Substitutions in a nanobody against a glyoxalase-like protein

The target was a glyoxalase-like domain-containing protein from Virgisporangium.

Target sequence: MDEIGEWVVIAEARRPSDARSDALNWFTEAGFTLNPQPGRAGFGVEGVDDEQIRVDALFNGTWWRVSLRRDAMP

Starting nanobody: QVQLQESGGGLVQPGGSLRLSCAASGSNLNILMAGWYRQTPGNQRELVATIGTSGQTNYADSLKGRFTISRENAENTVYLQMNSLKPEDTAIYYCKYSILNPSNRLQSYWGQGTQVTVSS

Folding the sequences together gives this model.
């Protein structure tokens, strides 16, 4: 399985906690249910596989980005 | 660059209906999600409804059954049909668009708000 859809940046911030909080808010507004069992990103979303969420540290950890694979967009 | 134009608010009696519209202007907009929020004085803006590109909708629990969000893809327009209006629905209603920019980042745009007043 090598096909991965285009990634959409849904949140980014200087601090990982801020990027995470902004992403969780976006999921809630979009109607997703947060999963109490965290995934690799430190949180889970029902109906979204762990591989469909990506967290990146950029510029030596001074910038953080949360992305959602396009095929998981509502 | 992106401009949102809200319309359809006004004064209505309890039990009445209103249809809000929000049109996004701009070229080649990749709108991934649109929604309506409302705000009363002294309170935070609260979610009313959202709609995604697939037509998937989400509503605040207290509003299910009375309000319907829809979108017209060809017109970059989102609508909120509000039925069975109650005085508690009195608020400024704001539309919000989440638009994908060329760098694949979602950016949020807000309308200026339209007043809805439900009163005898």
């Amino acid at each position: 399985m090598d096909e991965i859809g285009e990634w959409v940046v849904i949140a980014e911030a200087r601090r990982p906690s801020d990027a995470r909080s902004d992403a969780l808010n976006w999921f809630t507004e979009a109607g997703f249910t947060l999963n109490p069992q965290p995934g690799r990103a430190g949180f889970g979303v029902e109906g979204v596989d762990d591989e469909q969420i990506r967290v990146d540290a950029l510029f030596n950890g001074t910038w953080w980005r949360v992305s959602l694979r396009r095929d998981a967009m509502p | 660059q992106v401009q949102l134009q809200e319309s359809g608010g006004g004064l209505v009696q309890p039990g009445g209906s209103l249809r809000l519209s929000c049109a996004a202007s701009g070229s080649n907009l990749n709108i991934l999600m649109a929604g309506w929020y409302r705000q009363t004085p002294g309170n935070q803006r609260e979610l009313v409804a959202t709609i995604g590109t697939s037509g998937q909708t989400n509503y605040a629990d207290s509003l299910k059954g009375r309000f319907t969000i829809s979108r017209e893809n060809a017109e970059n327009t989102v609508y909120l049909q509000m039925n069975s209006l109650k005085p508690e629905d009195t608020a400024i209603y704001y539309c919000k668009y989440s638009i994908l920019n060329p760098s694949n980042r979602l950016q949020s745009y807000w309308g200026q708000g339209t007043q809805v007043t439900v009163s005898s």

All structures and outcomes here came from computational prediction, and none was measured.

The first variant, N58T/K96V, likely diminished binding relative to the starting design, according to the model. Both original residues had engaged the target's Glu29: Asn58 hydrogen-bonded to its backbone, and Lys96 formed a salt bridge with its side chain. Valine cannot pair with a charge, which may have mattered, but the variant could not be placed reliably on the target. The starting design remained the current lead.

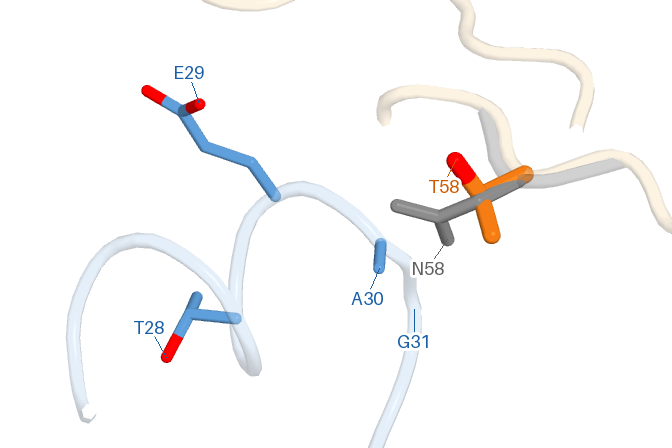
N58T overlaid on the earlier pose near target Glu29 and Gly31, with the old side chain gray, the new one orange and target residues blue. In every panel, a dashed line is a polar contact in that particular model; only those that persist from model to model count as bonds in the text.

G52D/N58K/N104T/L106V decreased the binder's predicted affinity. Binder Leu106 had rested against the target's hydrophobic Val8, Ile10 and Trp26, while binder Asn104 hydrogen-bonded to target Glu6. A shorter valine might reach that patch less well, though no dependable pose emerged to show it.

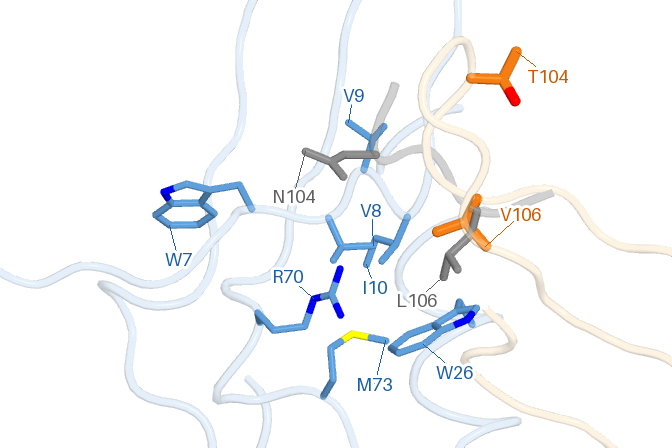
L106V and N104T overlaid on the earlier pose, with target Val8, Val9, Ile10 and Trp26.

The T53S/N58S variant was expected to bind less tightly than the current lead. Binder Thr53 had hydrogen-bonded to the backbone of target Pro74, and binder Asn58 had met target Glu29 and Gly31. Serine is polar but smaller than either, so it may have fallen short of those partners. Its actual contacts remained uncertain.

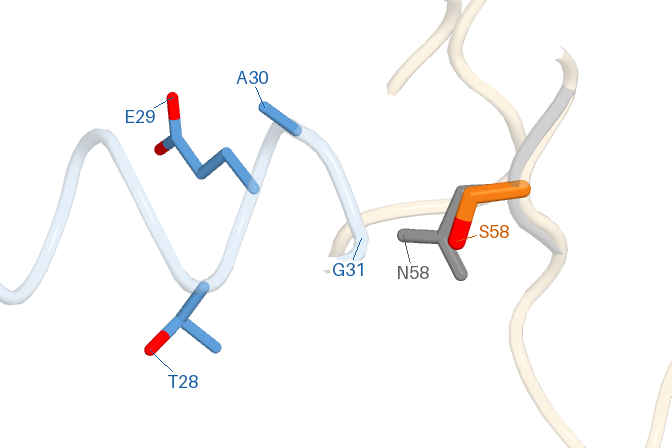
N58S on the earlier pose, beside target Thr28 through Gly31.

N58D/L100Y/N104D/R105L left the modelled hold on the target looser, with no clear binding geometry. The new aspartates replaced neutral residues beside the target's Glu29 and Glu6, where like charges could repel. The binder also gave up Arg105, which had formed a salt bridge with target Glu12.

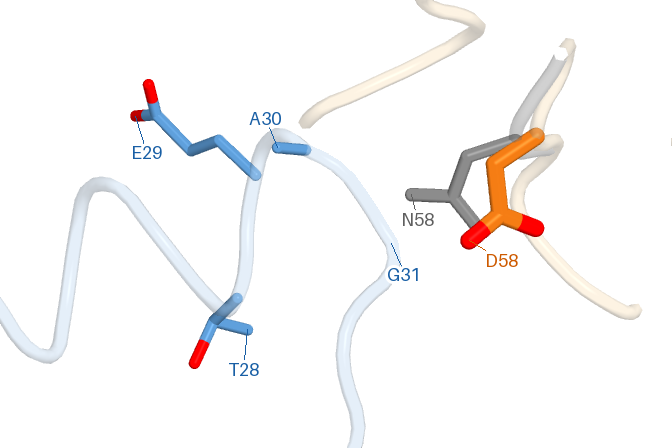
N58D on the earlier pose, near target Glu29 and Gly31.

From what the model said, N58D/N104E likely weakened binding. Again, binder asparagines that had hydrogen-bonded to the target's Glu29 backbone and to its Glu6 became acidic. Repulsion was a plausible cause, but the complex was too uncertain to confirm it.

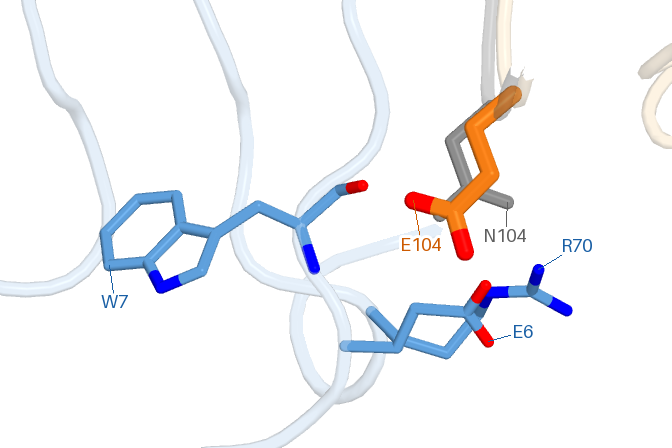
N104E on the earlier pose, with target Glu6, Trp7 and Arg70.

The L32I substitution did not appreciably alter predicted affinity, and it was not kept. At this CDR1 position, leucine and isoleucine both leaned on the target's Met73. They share a size and a hydrophobic character, so moving the branch point apparently mattered little.

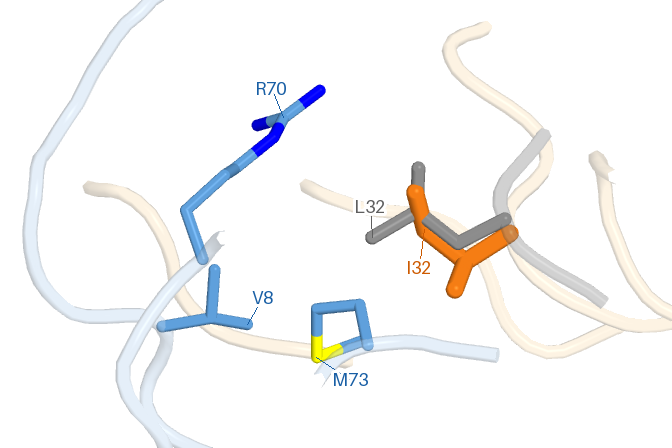
L32I with target Val8, Arg70 and Met73.

T53R/S54N/N58R/L100R was predicted to bind less tightly than the current lead and had no reliable pose. Long, charged arginines replaced residues that had contacted the target's Pro74, Glu29 and Val8. The hydrophobic contact between binder Leu100 and target Val8 seemed a poor place for a charge, although no substitution could be singled out.

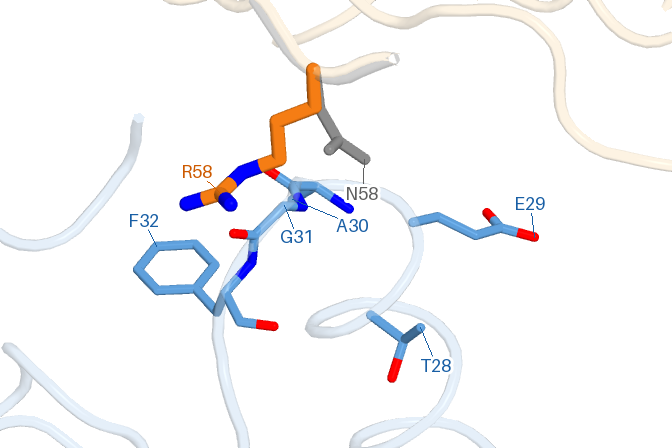
N58R on the earlier pose, alongside target Thr28 through Phe32.

T53K left the computed hold about as it was, and the current lead stayed. In CDR2, Thr53 had hydrogen-bonded to the backbone of target Pro74, whereas lysine only grazed that residue. Those bonds were apparently dispensable in this setting.

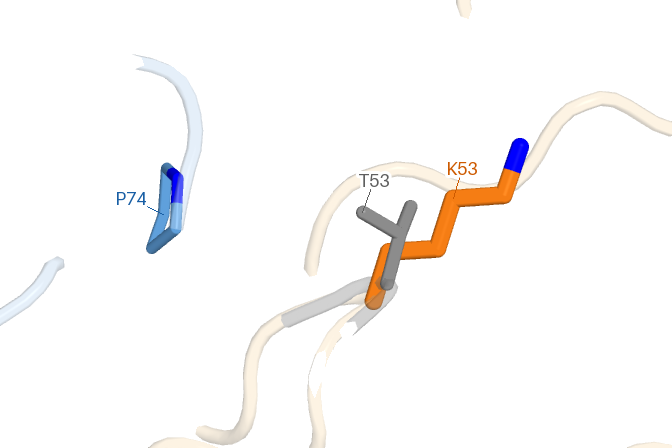
T53K beside target Pro74.

According to the model, T53F/N58D likely diminished binding. A bulky ring replaced the small threonine beside target Pro74, and an acid replaced the asparagine beside target Glu29. Crowding or repulsion could have contributed, but without a trustworthy pose they could not be told apart.

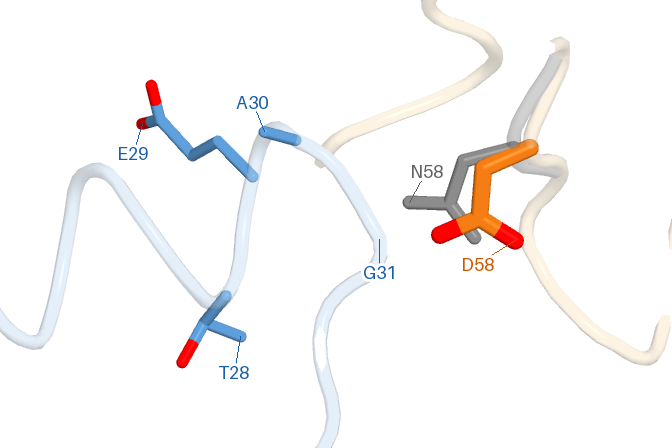
N58D overlaid on the earlier pose, with target Thr28 through Gly31.

Within the binder's CDR3, L106Y lowered predicted affinity. Leucine had fitted against target Val8, Ile10 and Trp26 while its backbone hydrogen-bonded to target Val9. Tyrosine alone was enough to leave the placement uncertain, suggesting that this greasy patch suited leucine's shape better than a rigid ring with a polar tip.

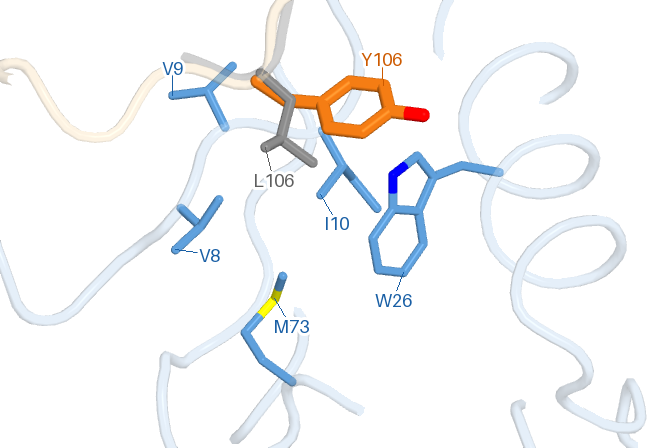
L106Y on the earlier pose, among target Val8, Ile10, Trp26 and Met73.

The R105Y variant was expected to bind about as well as the current lead and was set aside. Binder Arg105 had formed a salt bridge with target Glu12 but sat near the like charge of target Arg65. Tyrosine hydrogen-bonded to both and kept the contact with target Val9, while binder Leu106 lost touch with target Ile10. The gains and losses may have cancelled.

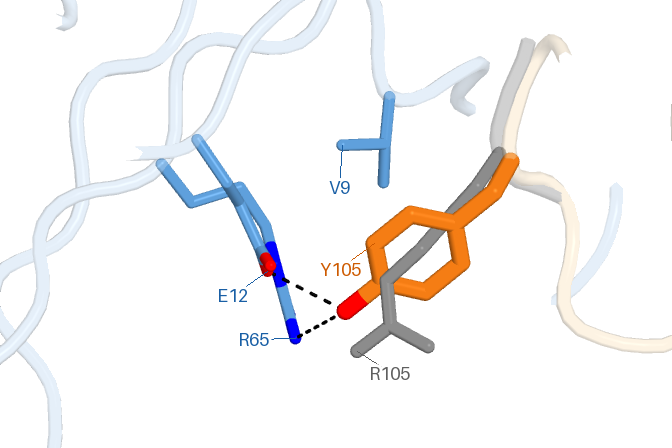
R105Y with target Val9, Glu12 and Arg65.

L32I/M33F/G52A/S54N tightened the predicted hold and became the current lead. In CDR1, Ile32 reached the target's Trp26 and Pro74 as well as Met73, and Phe33 added target Glu29 to methionine's contacts with Trp26 and Ala30. In CDR2, Ala52 brushed target Ala30 and Pro74, and Asn54 settled against Pro74, which serine had only skimmed.

Elsewhere, binder Asn104 gained a hydrogen bond to target Arg70, binder Thr53 lost one to target Pro74, and binder Asn58 let go of the target's Glu29 backbone and Gly31. Fuller packing may have outweighed those losses, but the credit belonged to the group, since L32I alone had made little difference.

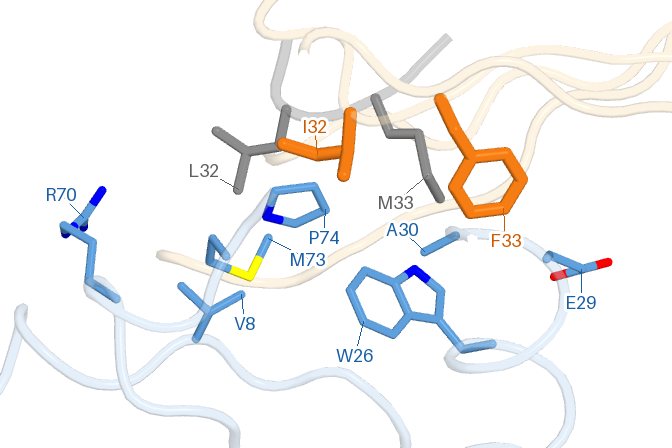
M33F and L32I with target Trp26, Glu29, Ala30, Met73 and Pro74.

By the model's account, Q56V/Q107T likely enhanced binding greatly, and both substitutions were carried forward. Binder Gln56 had hardly reached target Gly31, whereas valine sat against it. Glycine leaves its backbone accessible, which may suit a compact nonpolar neighbor. Binder position 107 made no steady contact before or after, so Val56 was the more obvious contributor, though it was not tested alone.

Nearby, the binder's Ala52 and Asn58 gained packing against target Ala30 and Thr28, respectively. Binder Phe33 lost target Trp26, binder Asn54 eased off target Pro74, and binder Thr50 lost its hydrogen bond to the target's Glu29 backbone. These mixed changes did not fully explain the size of the gain.

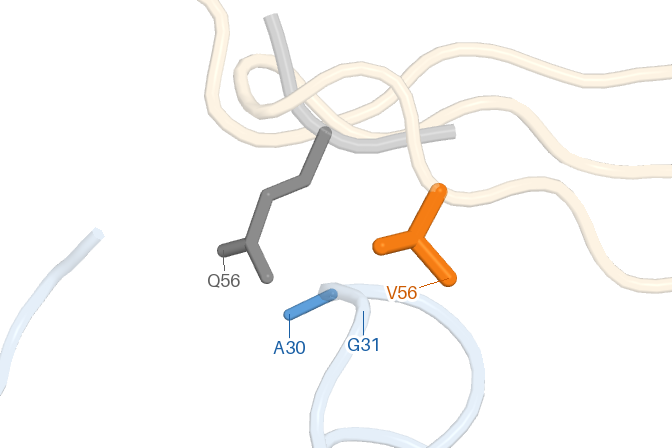
Q56V beside target Ala30 and Gly31.

I32L/N54W/S98Y/L100Q sharply decreased predicted affinity, leaving no credible pose. The binder's Asn54 and Ser98 had lightly touched target Gly31 and Trp26, respectively, and large aromatic rings may not have fitted there. Glutamine also put a polar group where binder Leu100 had met target Val8.

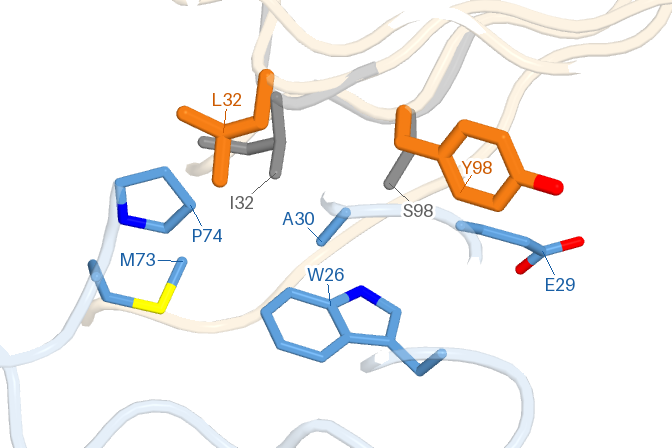
I32L and S98Y on the earlier pose, with target Trp26, Met73 and Pro74.

T53K, tried on this newer background, was predicted to bind more tightly than the current lead and replaced it. By now binder Thr53 merely rested against target Pro74. Lysine kept that contact and added a hydrogen bond to the proline's backbone. The same substitution had been neutral earlier, so its value seemingly depended on the changes made in between.

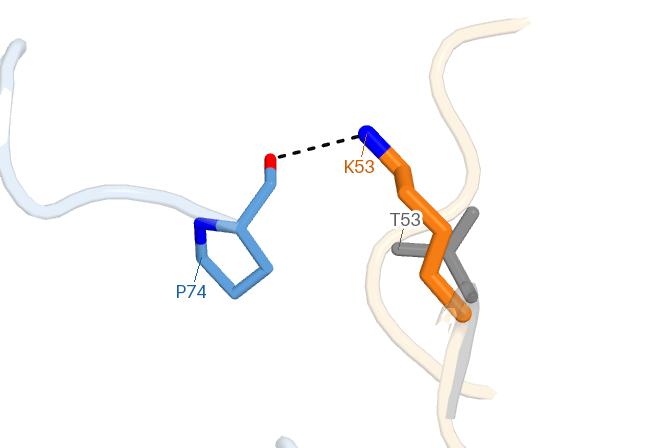
T53K next to target Pro74.

T50N left the modelled hold far looser. Thr50, in the binder's CDR2, had lain against target Glu29, and with asparagine no reliable arrangement was found. Asparagine lacks threonine's methyl group and carries a longer polar arm, so it probably disturbed a close fit.

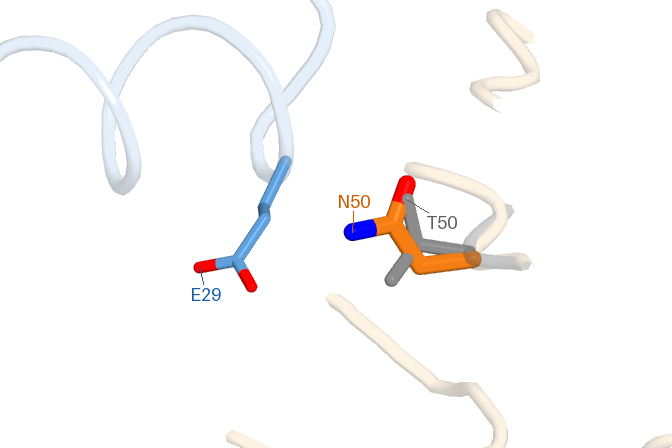
T50N on the earlier pose, beside target Glu29.

The model indicated that A52I/N54T/N104D/L106R likely diminished binding severely. Arginine brought a charge to the patch of target Val8, Ile10, Trp26 and Met73 that binder Leu106 had covered, and isoleucine added bulk against target Ala30. The replaced asparagines had also hydrogen-bonded to the target, Asn54 at Gly31 and Asn104 at Gly5 and Arg70. With the pose unresolved, any of these could have mattered.

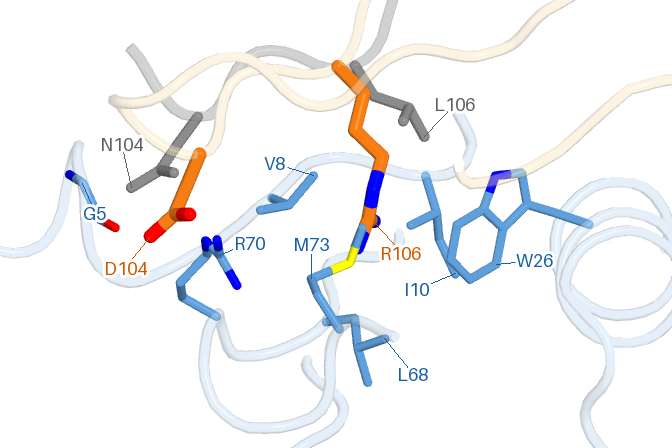
L106R and N104D on the earlier pose, with target Gly5, Val8, Ile10, Trp26 and Arg70.

I32F/K53R/N54H/V56F greatly reduced computed affinity. Every substitution enlarged a side chain already touching the target, including binder Ile32 against target Ala30, Met73 and Pro74, and binder Val56 against target Gly31. Overcrowding was a reasonable inference, although the new contacts could not be established.

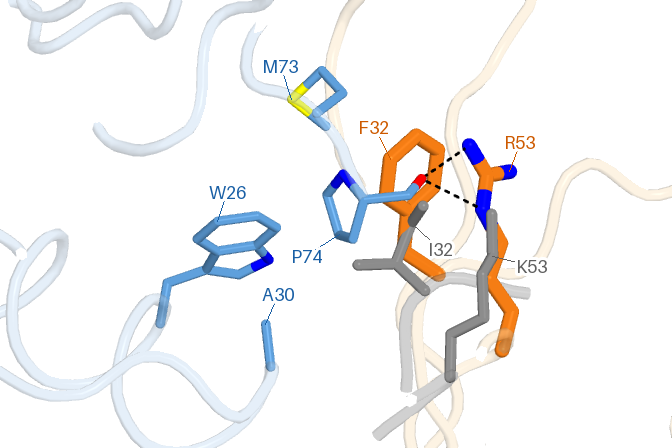
I32F and K53R with target Trp26, Ala30, Met73 and Pro74.

The K53S/V56I/N101T/S108D variant was expected to bind less tightly than the current lead. Binder Ser53 lost lysine's hydrogen bond to target Pro74 and scarcely reached that residue. Binder Ile56 still met target Gly31, and binder positions 101 and 108 had no steady contacts either way. The loss at position 53 was the most visible explanation, though it was not isolated.

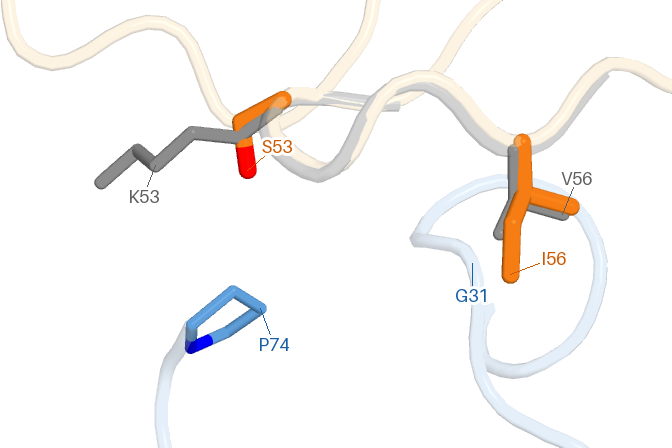
K53S and V56I with target Gly31 and Pro74.

The best design overall carried L32I/M33F/G52A/T53K/S54N/Q56V/Q107T. It had a confidently modelled interface and was predicted to bind far better than the starting nanobody.

Final sequence: QVQLQESGGGLVQPGGSLRLSCAASGSNLNIIFAGWYRQTPGNQRELVATIAKNGVTNYADSLKGRFTISRENAENTVYLQMNSLKPEDTAIYYCKYSILNPSNRLTSYWGQGTQVTVSS

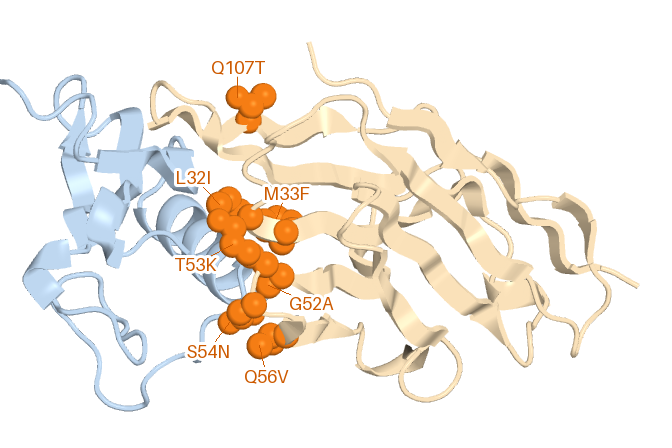
The whole final complex, with the target pale blue, the binder pale orange and side chains that differ from the start as orange spheres.

Against this target, the predictions favored hydrophobic side chains of moderate size on its nonpolar surface. Binder Leu106 covered target Val8, Ile10, Trp26 and Met73, binder Leu100 met target Val8, Arg70 and Met73, and binder Ile32 spanned target Ala30, Met73 and Pro74. Along the target's Glu29 to Gly31, the favored binder combined Phe33 with compact Thr50, Ala52 and Val56, while its Asn58 rested on target Thr28.

Polar residues completed the modelled interface through hydrogen bonds: binder Tyr37 to target Glu29, binder Lys53 and Asn54 to the backbones of target Pro74 and Gly31, and binder Asn104 to target Gly5 and Arg70.

The clearest things to avoid in the binder, each disfavored by the predictions on its own, were asparagine at position 50 and tyrosine at 106. Evidence from combined substitutions also argued against acids at 104, replacing Asn58 or Leu100, putting a charge at 106, and adding large rings at 32, 54 or 56.